The binder covers a face of a bacterial DUF2283 domain-containing protein made of several strands, their neighbouring loops and the beginning of a helix. This surface mixes exposed hydrophobic side chains with charged ones, many of them acidic. The binder is a 124-residue nanobody (VHH), numbered sequentially along its chain. Every structure and binding outcome described here is computed, not measured.

Target sequence: MAEKLIFKYDSIGDILYIKRCQPYAEQESEELGDDIIVRLNPKTEEIENIEILFFSQRMQQDKELTLPFIADFGLANLI

Starting binder sequence: QVQLVESGGGLVQAGGSLRLSCAASGRTSSIVAMGWFRQAPGKEREFVAAITRRDGSIYYADSVKGRFTISRDNAKNTVYLQMNSLKPEDTAVYYCAAKDPDNYDTSGEAAYYWGQGTQVTVSS

Structure prediction before any mutation:
């Protein structure tokens, strides 16, 4: 089941949000490394939100950003 | 429930130095990073410096590299910003910020805890 991903940049806080859903209080938070936070569904442990701290600072230092996730891509209109 | 209190702002001549302090209180055990932002009159708030709790990684805006130093007291939830070689362009309200992973954003902006700010004025 494919879900829309929402990317939102907070230019004041320098945080890139990647969302599958709105955050909610019952989610569990986990810090991955120095600057990545994930928010997990408390029952399924699926990642629902990702926060990348200091996003523009990291992009200025490097031209690419490596995230510690495995993802599958599917084209919605491909048979 | 995190409260941040800044101190150390003031008026200083260009080329001078100031040291800002920010003490965190309340539920501080989950804070993963603390840092400083600033806002000059008529401008958007901008990043200055940050230090992470876990690895101690440090980030600086290009405009302050080599002049400002952020540090943290590991025994306390306090960060400092040593500001040397100050320029009139550094004049701003300086805000302390703390990132708590449990402080999430339902409206899409500014998911930090913020202090009330301290004024830094650099005269030529």
């Amino acid at each position: 089941m494919a879900e829309k991903l929402i990317f939102k940049y907070d230019s004041i806080g320098d945080i890139l949000y990647i969302k599958r859903c709105q955050p909610y209080a019952e989610q569990e938070s986990e810090e991955l490394g120095d600057d990545i936070i994930v928010r997990l569904n408390p029952k399924t442990e699926e990642i629902e939100n990702i926060e990348i701290l200091f996003f523009s600072q990291r992009m200025q230092q490097d031209k690419e950003l490596t995230l510690p996730f495995i993802a599958d891509f599917g084209l919605a209109n491909l048979i | 429930q995190v409260q941040l209190v800044e101190s150390g702002g003031g008026l200083v001549q260009a080329g001078g130095s100031l040291r800002l302090s920010c003490a965190a209180s309340g539920r501080t055990s989950s804070i993963v990073a603390m840092g400083w932002f600033r806002q000059a009159p008529g401008k958007e708030r901008e990043f200055v410096a940050a230090i992470t709790r876990r690895d101690g990684s440090i980030y600086y805006a290009d405009s302050v590299k080599g002049r400002f130093t952020i540090s943290r007291d590991n025994a306390k939830n306090t960060v400092y910003l040593q500001m040397n070689s100050l320029k009139p362009e550094d004049t701003a309200v300086y805000y302390c910020a703390a990132k708590d992973p449990d402080n999430y954003d339902t409206s899409g902006e500014a998911a930090y805890y913020w202090g009330q700010g301290t004024q830094v004025t650099v005269s030529s």

In the starting model, the binder's CDR2 and nearby framework lie over target E31, D34, F54, Q57 and R58, while CDR3 reaches across target I15, I37, E51 and L53 to the loop at P23–A25. Each candidate adds one substitution to the current lead, initially this starting design.

Carrying T52S in CDR2, the binder is predicted to bind better than the starting design. Threonine only grazes target D34 and F54, whereas serine forms a hydrogen bond with target D35. Removing the methyl group may free the hydroxyl to turn toward this carboxylate. The candidate becomes the current lead.

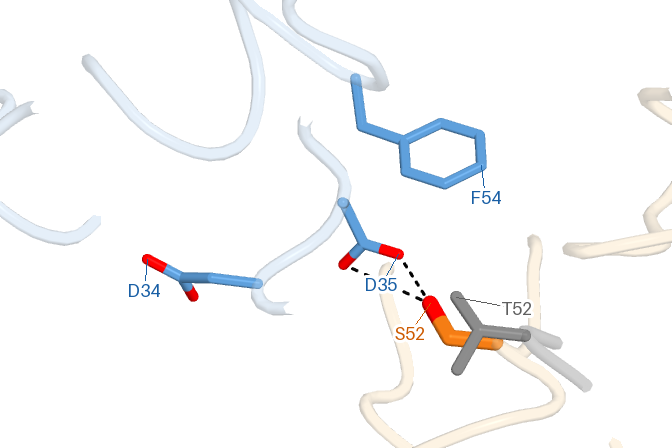
T52S beside target D34, D35 and F54, with the old side chain in gray, the new one in orange and target residues in blue. The close-ups each come from a single predicted structure, whose polar contacts are dashed; the description keeps to bonds found in a majority of the models.

Against the target, the CDR3 variant K99A is predicted to perform far worse than the current lead. Lysine rests against target I37 and L53 and forms a salt bridge with E51. Alanine offers neither the reach nor the charge, and the complex can no longer be modelled reliably. Both features of lysine probably help to seat the loop.

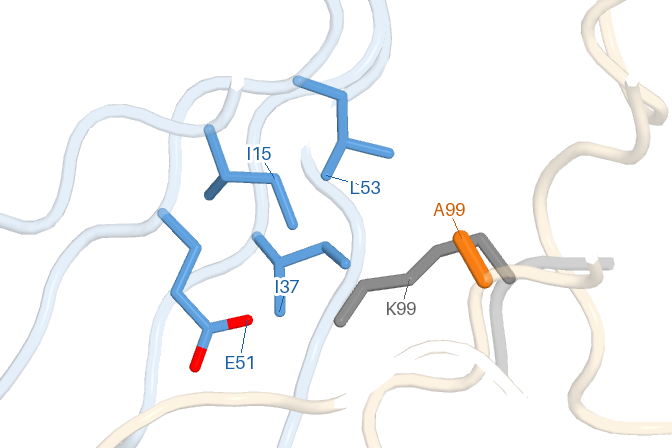
K99A with target I15, I37, E51 and L53.

According to the prediction, A111H in CDR3 makes the binder worse at holding the target. Alanine lies just within reach of target D10, I15 and Y17, while histidine keeps no consistent contact. New interactions elsewhere, including a salt bridge from binder E109 to target K8, do not compensate. The ring may be too bulky for this spot.

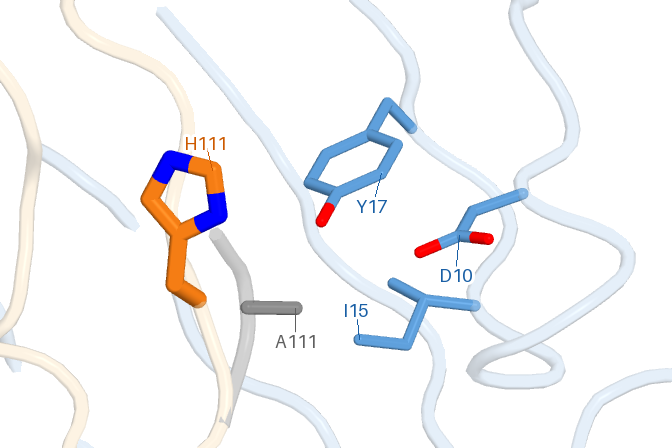
A111H with target D10, I15 and Y17.

Following R54E in CDR2, the target is expected to be bound about as well as by the current lead. Arginine donates a hydrogen bond to the backbone of target E31 and touches G33, whereas glutamate puts a negative charge near E31. Binder T106 meanwhile gains contacts with target K8 and Y17, which may offset the unfavourable pairing. Arginine is retained.

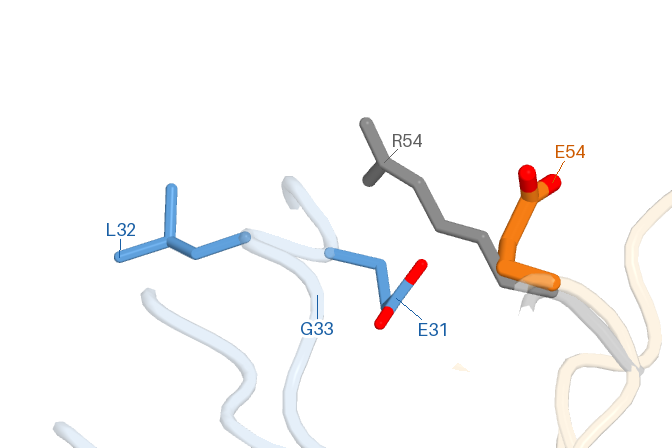
R54E with target E31, L32 and G33.

For A50M in CDR2, predicted binding to the target is lower. Both alanine and methionine touch target F54, but binder F47 loses its contact with that ring. The longer side chain appears to crowd a phenylalanine that the binder already accommodates.

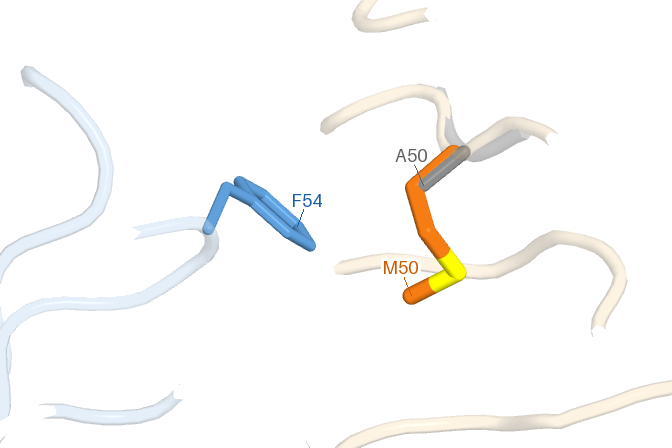
A50M with target F54.

Modelled binding by the CDR3 variant D105P resembles that of the current lead. Aspartate forms a salt bridge with target K8 and lies against Y17, and proline preserves only the Y17 contact. The salt bridge therefore seems dispensable, although its removal brings no advantage and the substitution is not adopted.

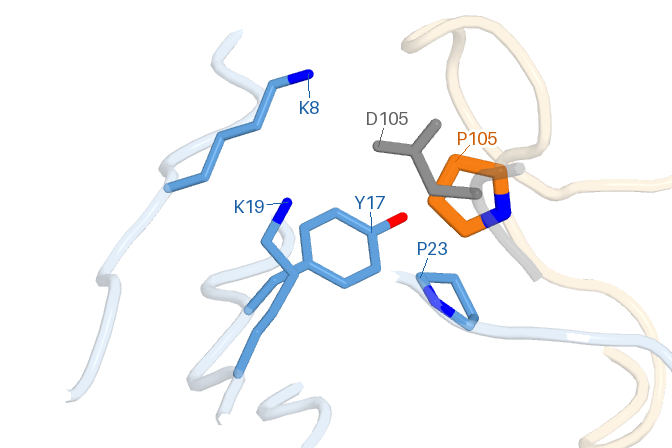
D105P with target K8, Y17, K19 and P23.

Carrying Y104V in CDR3, the binder is impaired in predicted binding relative to the current lead. Tyrosine spreads over target P23, Y24, A25 and R39 and forms a hydrogen bond with the A25 backbone. Valine only skims these residues, suggesting that a short hydrophobic side chain cannot replace the broad ring and its hydroxyl.

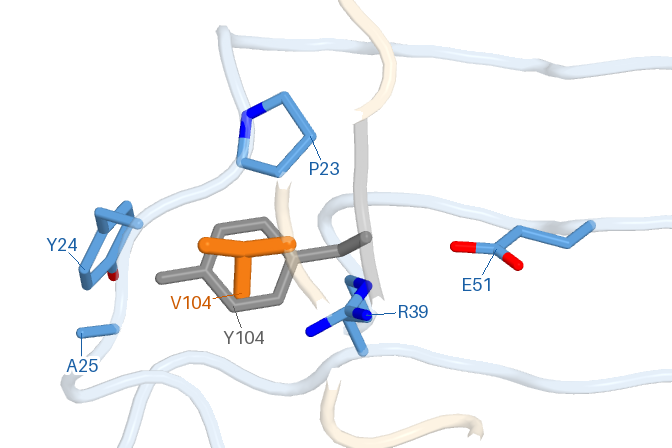
Y104V with target P23, Y24, A25, R39 and E51.

Against the target, the A50Y variant performs far worse than the current lead in the model. Tyrosine keeps alanine's contact with target F54 and adds a hydrogen bond to D35. However, binder Y59 loses its own hydrogen bond to D35 and its contacts with D35 and F54, and now touches target Q61. As with methionine, extra bulk here seems to displace a neighbouring aromatic residue.

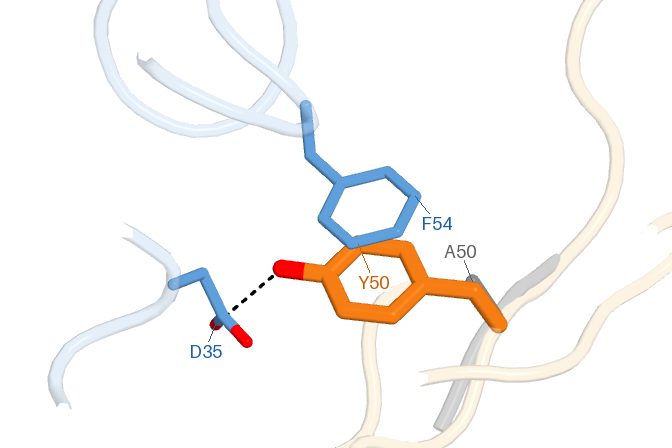
A50Y with target D35 and F54.

According to the prediction, G108S in CDR3 makes the binder better at holding the target. Glycine is only marginally in contact with target K8, while serine forms a hydrogen bond with D10 and nestles against I12. Binder T106 gains a hydrogen bond to target K8 and contact with Y17, although binder R45 leaves I12. A small hydroxyl plausibly secures this part of the loop, and the candidate becomes the current lead.

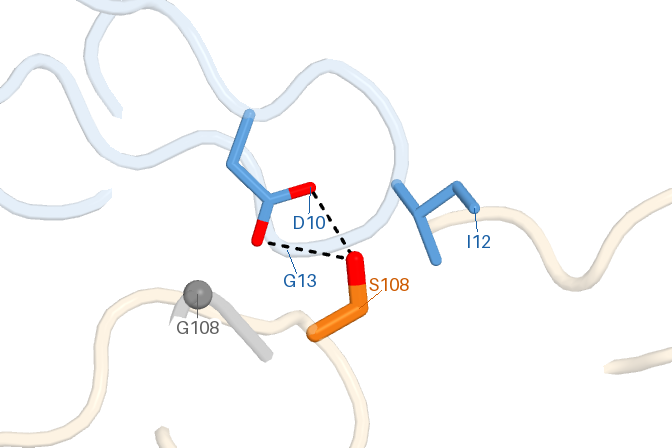
G108S with target D10, I12 and G13, the old binder overlaid on the new pose.

Following T106W in CDR3, the target is expected to be bound less well than by the current lead. Threonine engages target K8 through hydrogen bonds and lies against Y17. Tryptophan instead occupies target P23, Y24 and A25, and binder Y104 loses contact with Y24, A25 and R39. The large ring apparently abandons one site to compete for another that is already filled.

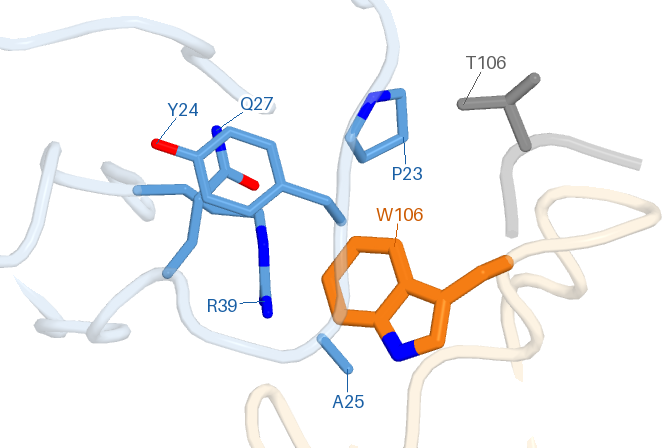
T106W with target P23, Y24, A25, Q27 and R39, the old binder overlaid on the new pose.

For K99R, computed binding to the target is lower. Arginine preserves the salt bridge with target E51 and the contact with L53, but not lysine's contact with I37. Binder R54 also loses its salt bridge with target E31. Positive charge alone thus seems insufficient, and lysine's slimmer end may fit better beside the hydrophobic residues.

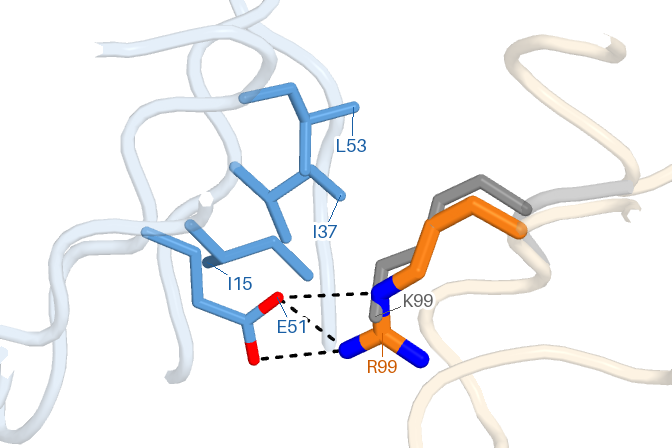
K99R with target I15, I37, E51 and L53.

Predicted binding by the CDR2 variant Y59E trails that of the current lead by a wide margin. Tyrosine forms a hydrogen bond with target D35 and lies along D35, F54, Q57 and R58. Glutamate merely brushes target F54, Q57 and Q61. The likely costs are the lost aromatic surface and the replacement of a hydrogen-bond donor with a negative charge near an aspartate.

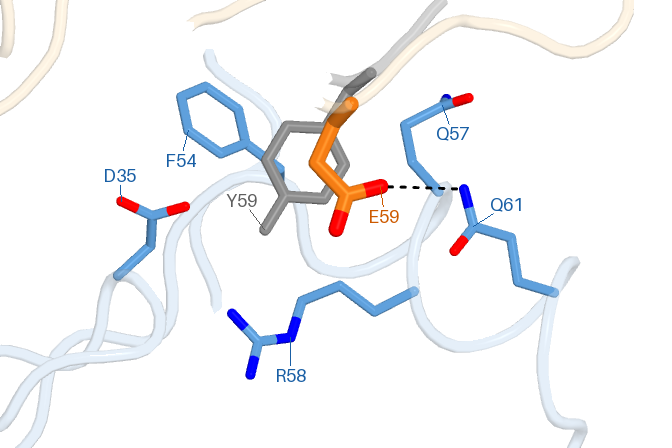
Y59E with target D35, F54, Q57, R58 and Q61.

Carrying Y59D, the binder is severely impaired in predicted binding relative to the current lead. No dependable model of the complex emerges, so there are no new contacts to interpret. Aspartate, like glutamate, lacks the ring that covers target F54 and the hydroxyl that serves D35, which probably accounts for both results.

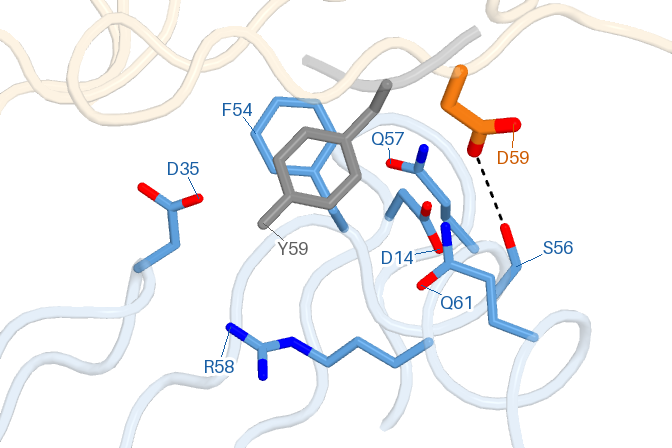
Y59D with target D35, F54, Q57 and R58 among the surrounding residues.

Against the target, the CDR3 variant P101L is predicted to perform better than the current lead. Proline touches target I37 and makes a backbone hydrogen bond to R39. Leucine keeps both and extends over target S29, E30 and E31, while binder V32 also reaches I37. The added nonpolar coverage appears to outweigh the loss of binder R54's salt bridge with target E31 and binder D102's hydrogen bond with target S29. This candidate becomes the current lead.

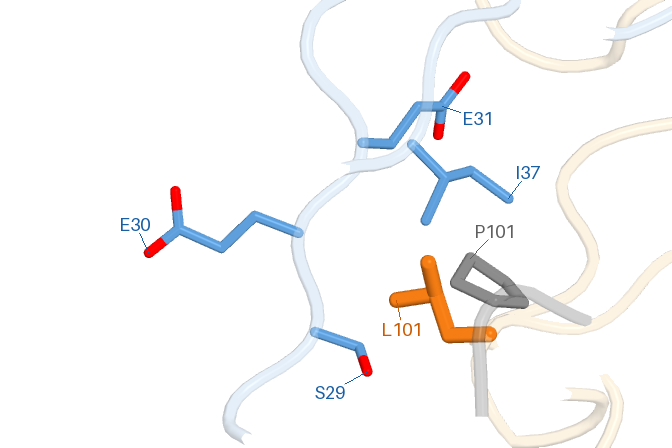
P101L with target S29, E30, E31 and I37.

According to the prediction, Y112Q in CDR3 makes the binder much worse at holding the target. Tyrosine covers target G13 and I15 and forms a hydrogen bond with the G13 backbone, whereas glutamine retains only the I15 contact. Binder L101 and N103 also lose their backbone hydrogen bonds to target R39, despite some new contacts elsewhere. A flat ring probably suits the exposed backbone at glycine and helps to position CDR3.

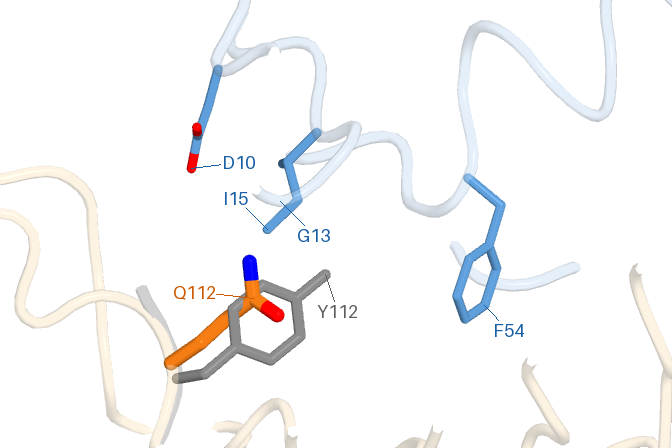
Y112Q with target D10, G13, I15 and F54.

Following Y104P, the target is expected to be bound less well than by the current lead. Proline still touches target P23 and Y24 but falls short of A25 and R39, which tyrosine covers. Binder T106 also loses close contacts with target K8 and P23. Together with the valine result, this suggests that the site needs a side chain long enough to span it.

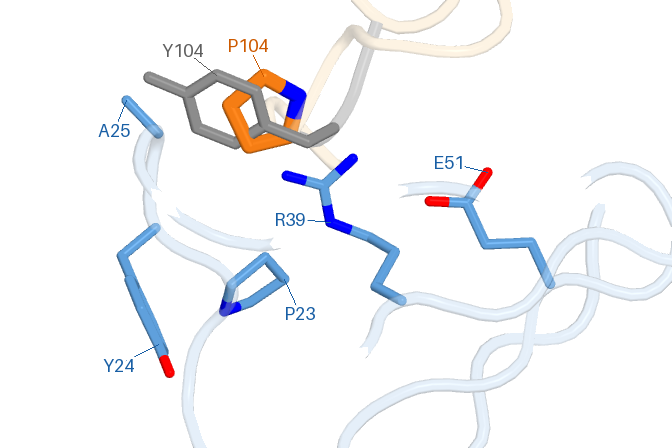
Y104P with target P23, Y24, A25, R39 and E51.

For K99P, predicted binding to the target is far lower. Proline keeps the contact with target L53 but gives up I37 and the E51 salt bridge, and binder V32 and L101 lose contacts of their own. Removing lysine's charge from the vicinity of target R39 does not make up for this. Proline may also distort the base of CDR3.

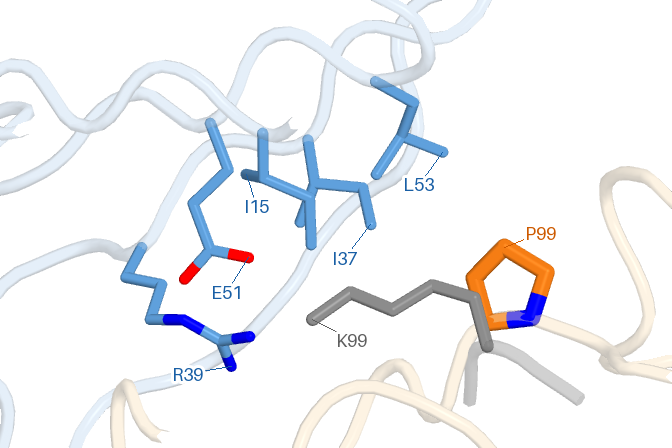
K99P with target I15, I37, R39, E51 and L53.

Modelled binding by the A111L variant falls far behind that of the current lead. Leucine presses against target D10 and Y17, which alanine only approaches. However, backbone hydrogen bonds from binder L101 to target R39 and from binder T106 to target K8 disappear, although others form. As with histidine, a larger side chain seems to push CDR3 out of its preferred position.

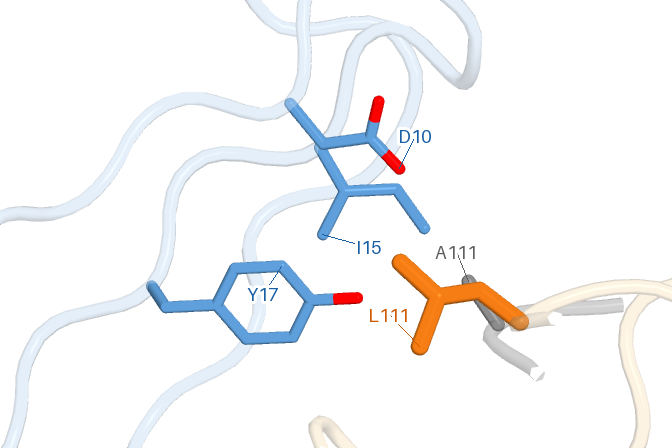
A111L with target D10, I15 and Y17.

The best design overall combines T52S, G108S and P101L. It is predicted to bind far better than the starting design, and its interface is modelled with confidence. The hydrogen bond from binder S52 to target D35 is not evident in this model, so the reason for that substitution's benefit remains tentative.

Final binder sequence: QVQLVESGGGLVQAGGSLRLSCAASGRTSSIVAMGWFRQAPGKEREFVAAISRRDGSIYYADSVKGRFTISRDNAKNTVYLQMNSLKPEDTAVYYCAAKDLDNYDTSSEAAYYWGQGTQVTVSS

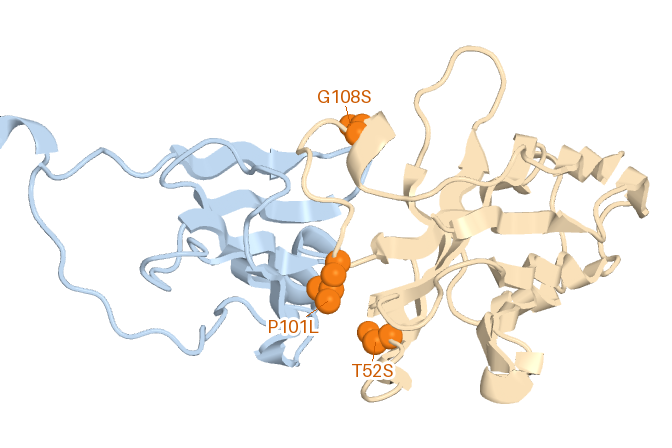
The whole final complex, with the target in pale blue, the binder in pale orange and side chains that differ from the start as orange spheres.

Against this target, the predictions favour an interface carried by lysine at binder position 99 and tyrosines at 59, 104 and 112. The lysine pairs with target E51 while lying against I37 and L53, and even arginine is a poorer match. Binder Y59 joins target D35 and F54 to the helix, Y104 spans target P23–A25 and R39, and Y112 covers target G13 and I15. Around these anchors, the models prefer leucine at binder position 101, over target I37 and the adjacent strand, and small hydroxyl side chains at 52, 106 and 108, near target D35, K8 and D10 respectively.

The predictions disfavour shortening the tyrosines, particularly with an acidic residue at binder position 59. They also disfavour enlarging the alanines at binder positions 50 and 111 or placing tryptophan at 106, since new contacts there tend to displace existing ones. The charges at binder positions 54 and 105 appear to matter less than a close fit that leaves the anchors in place.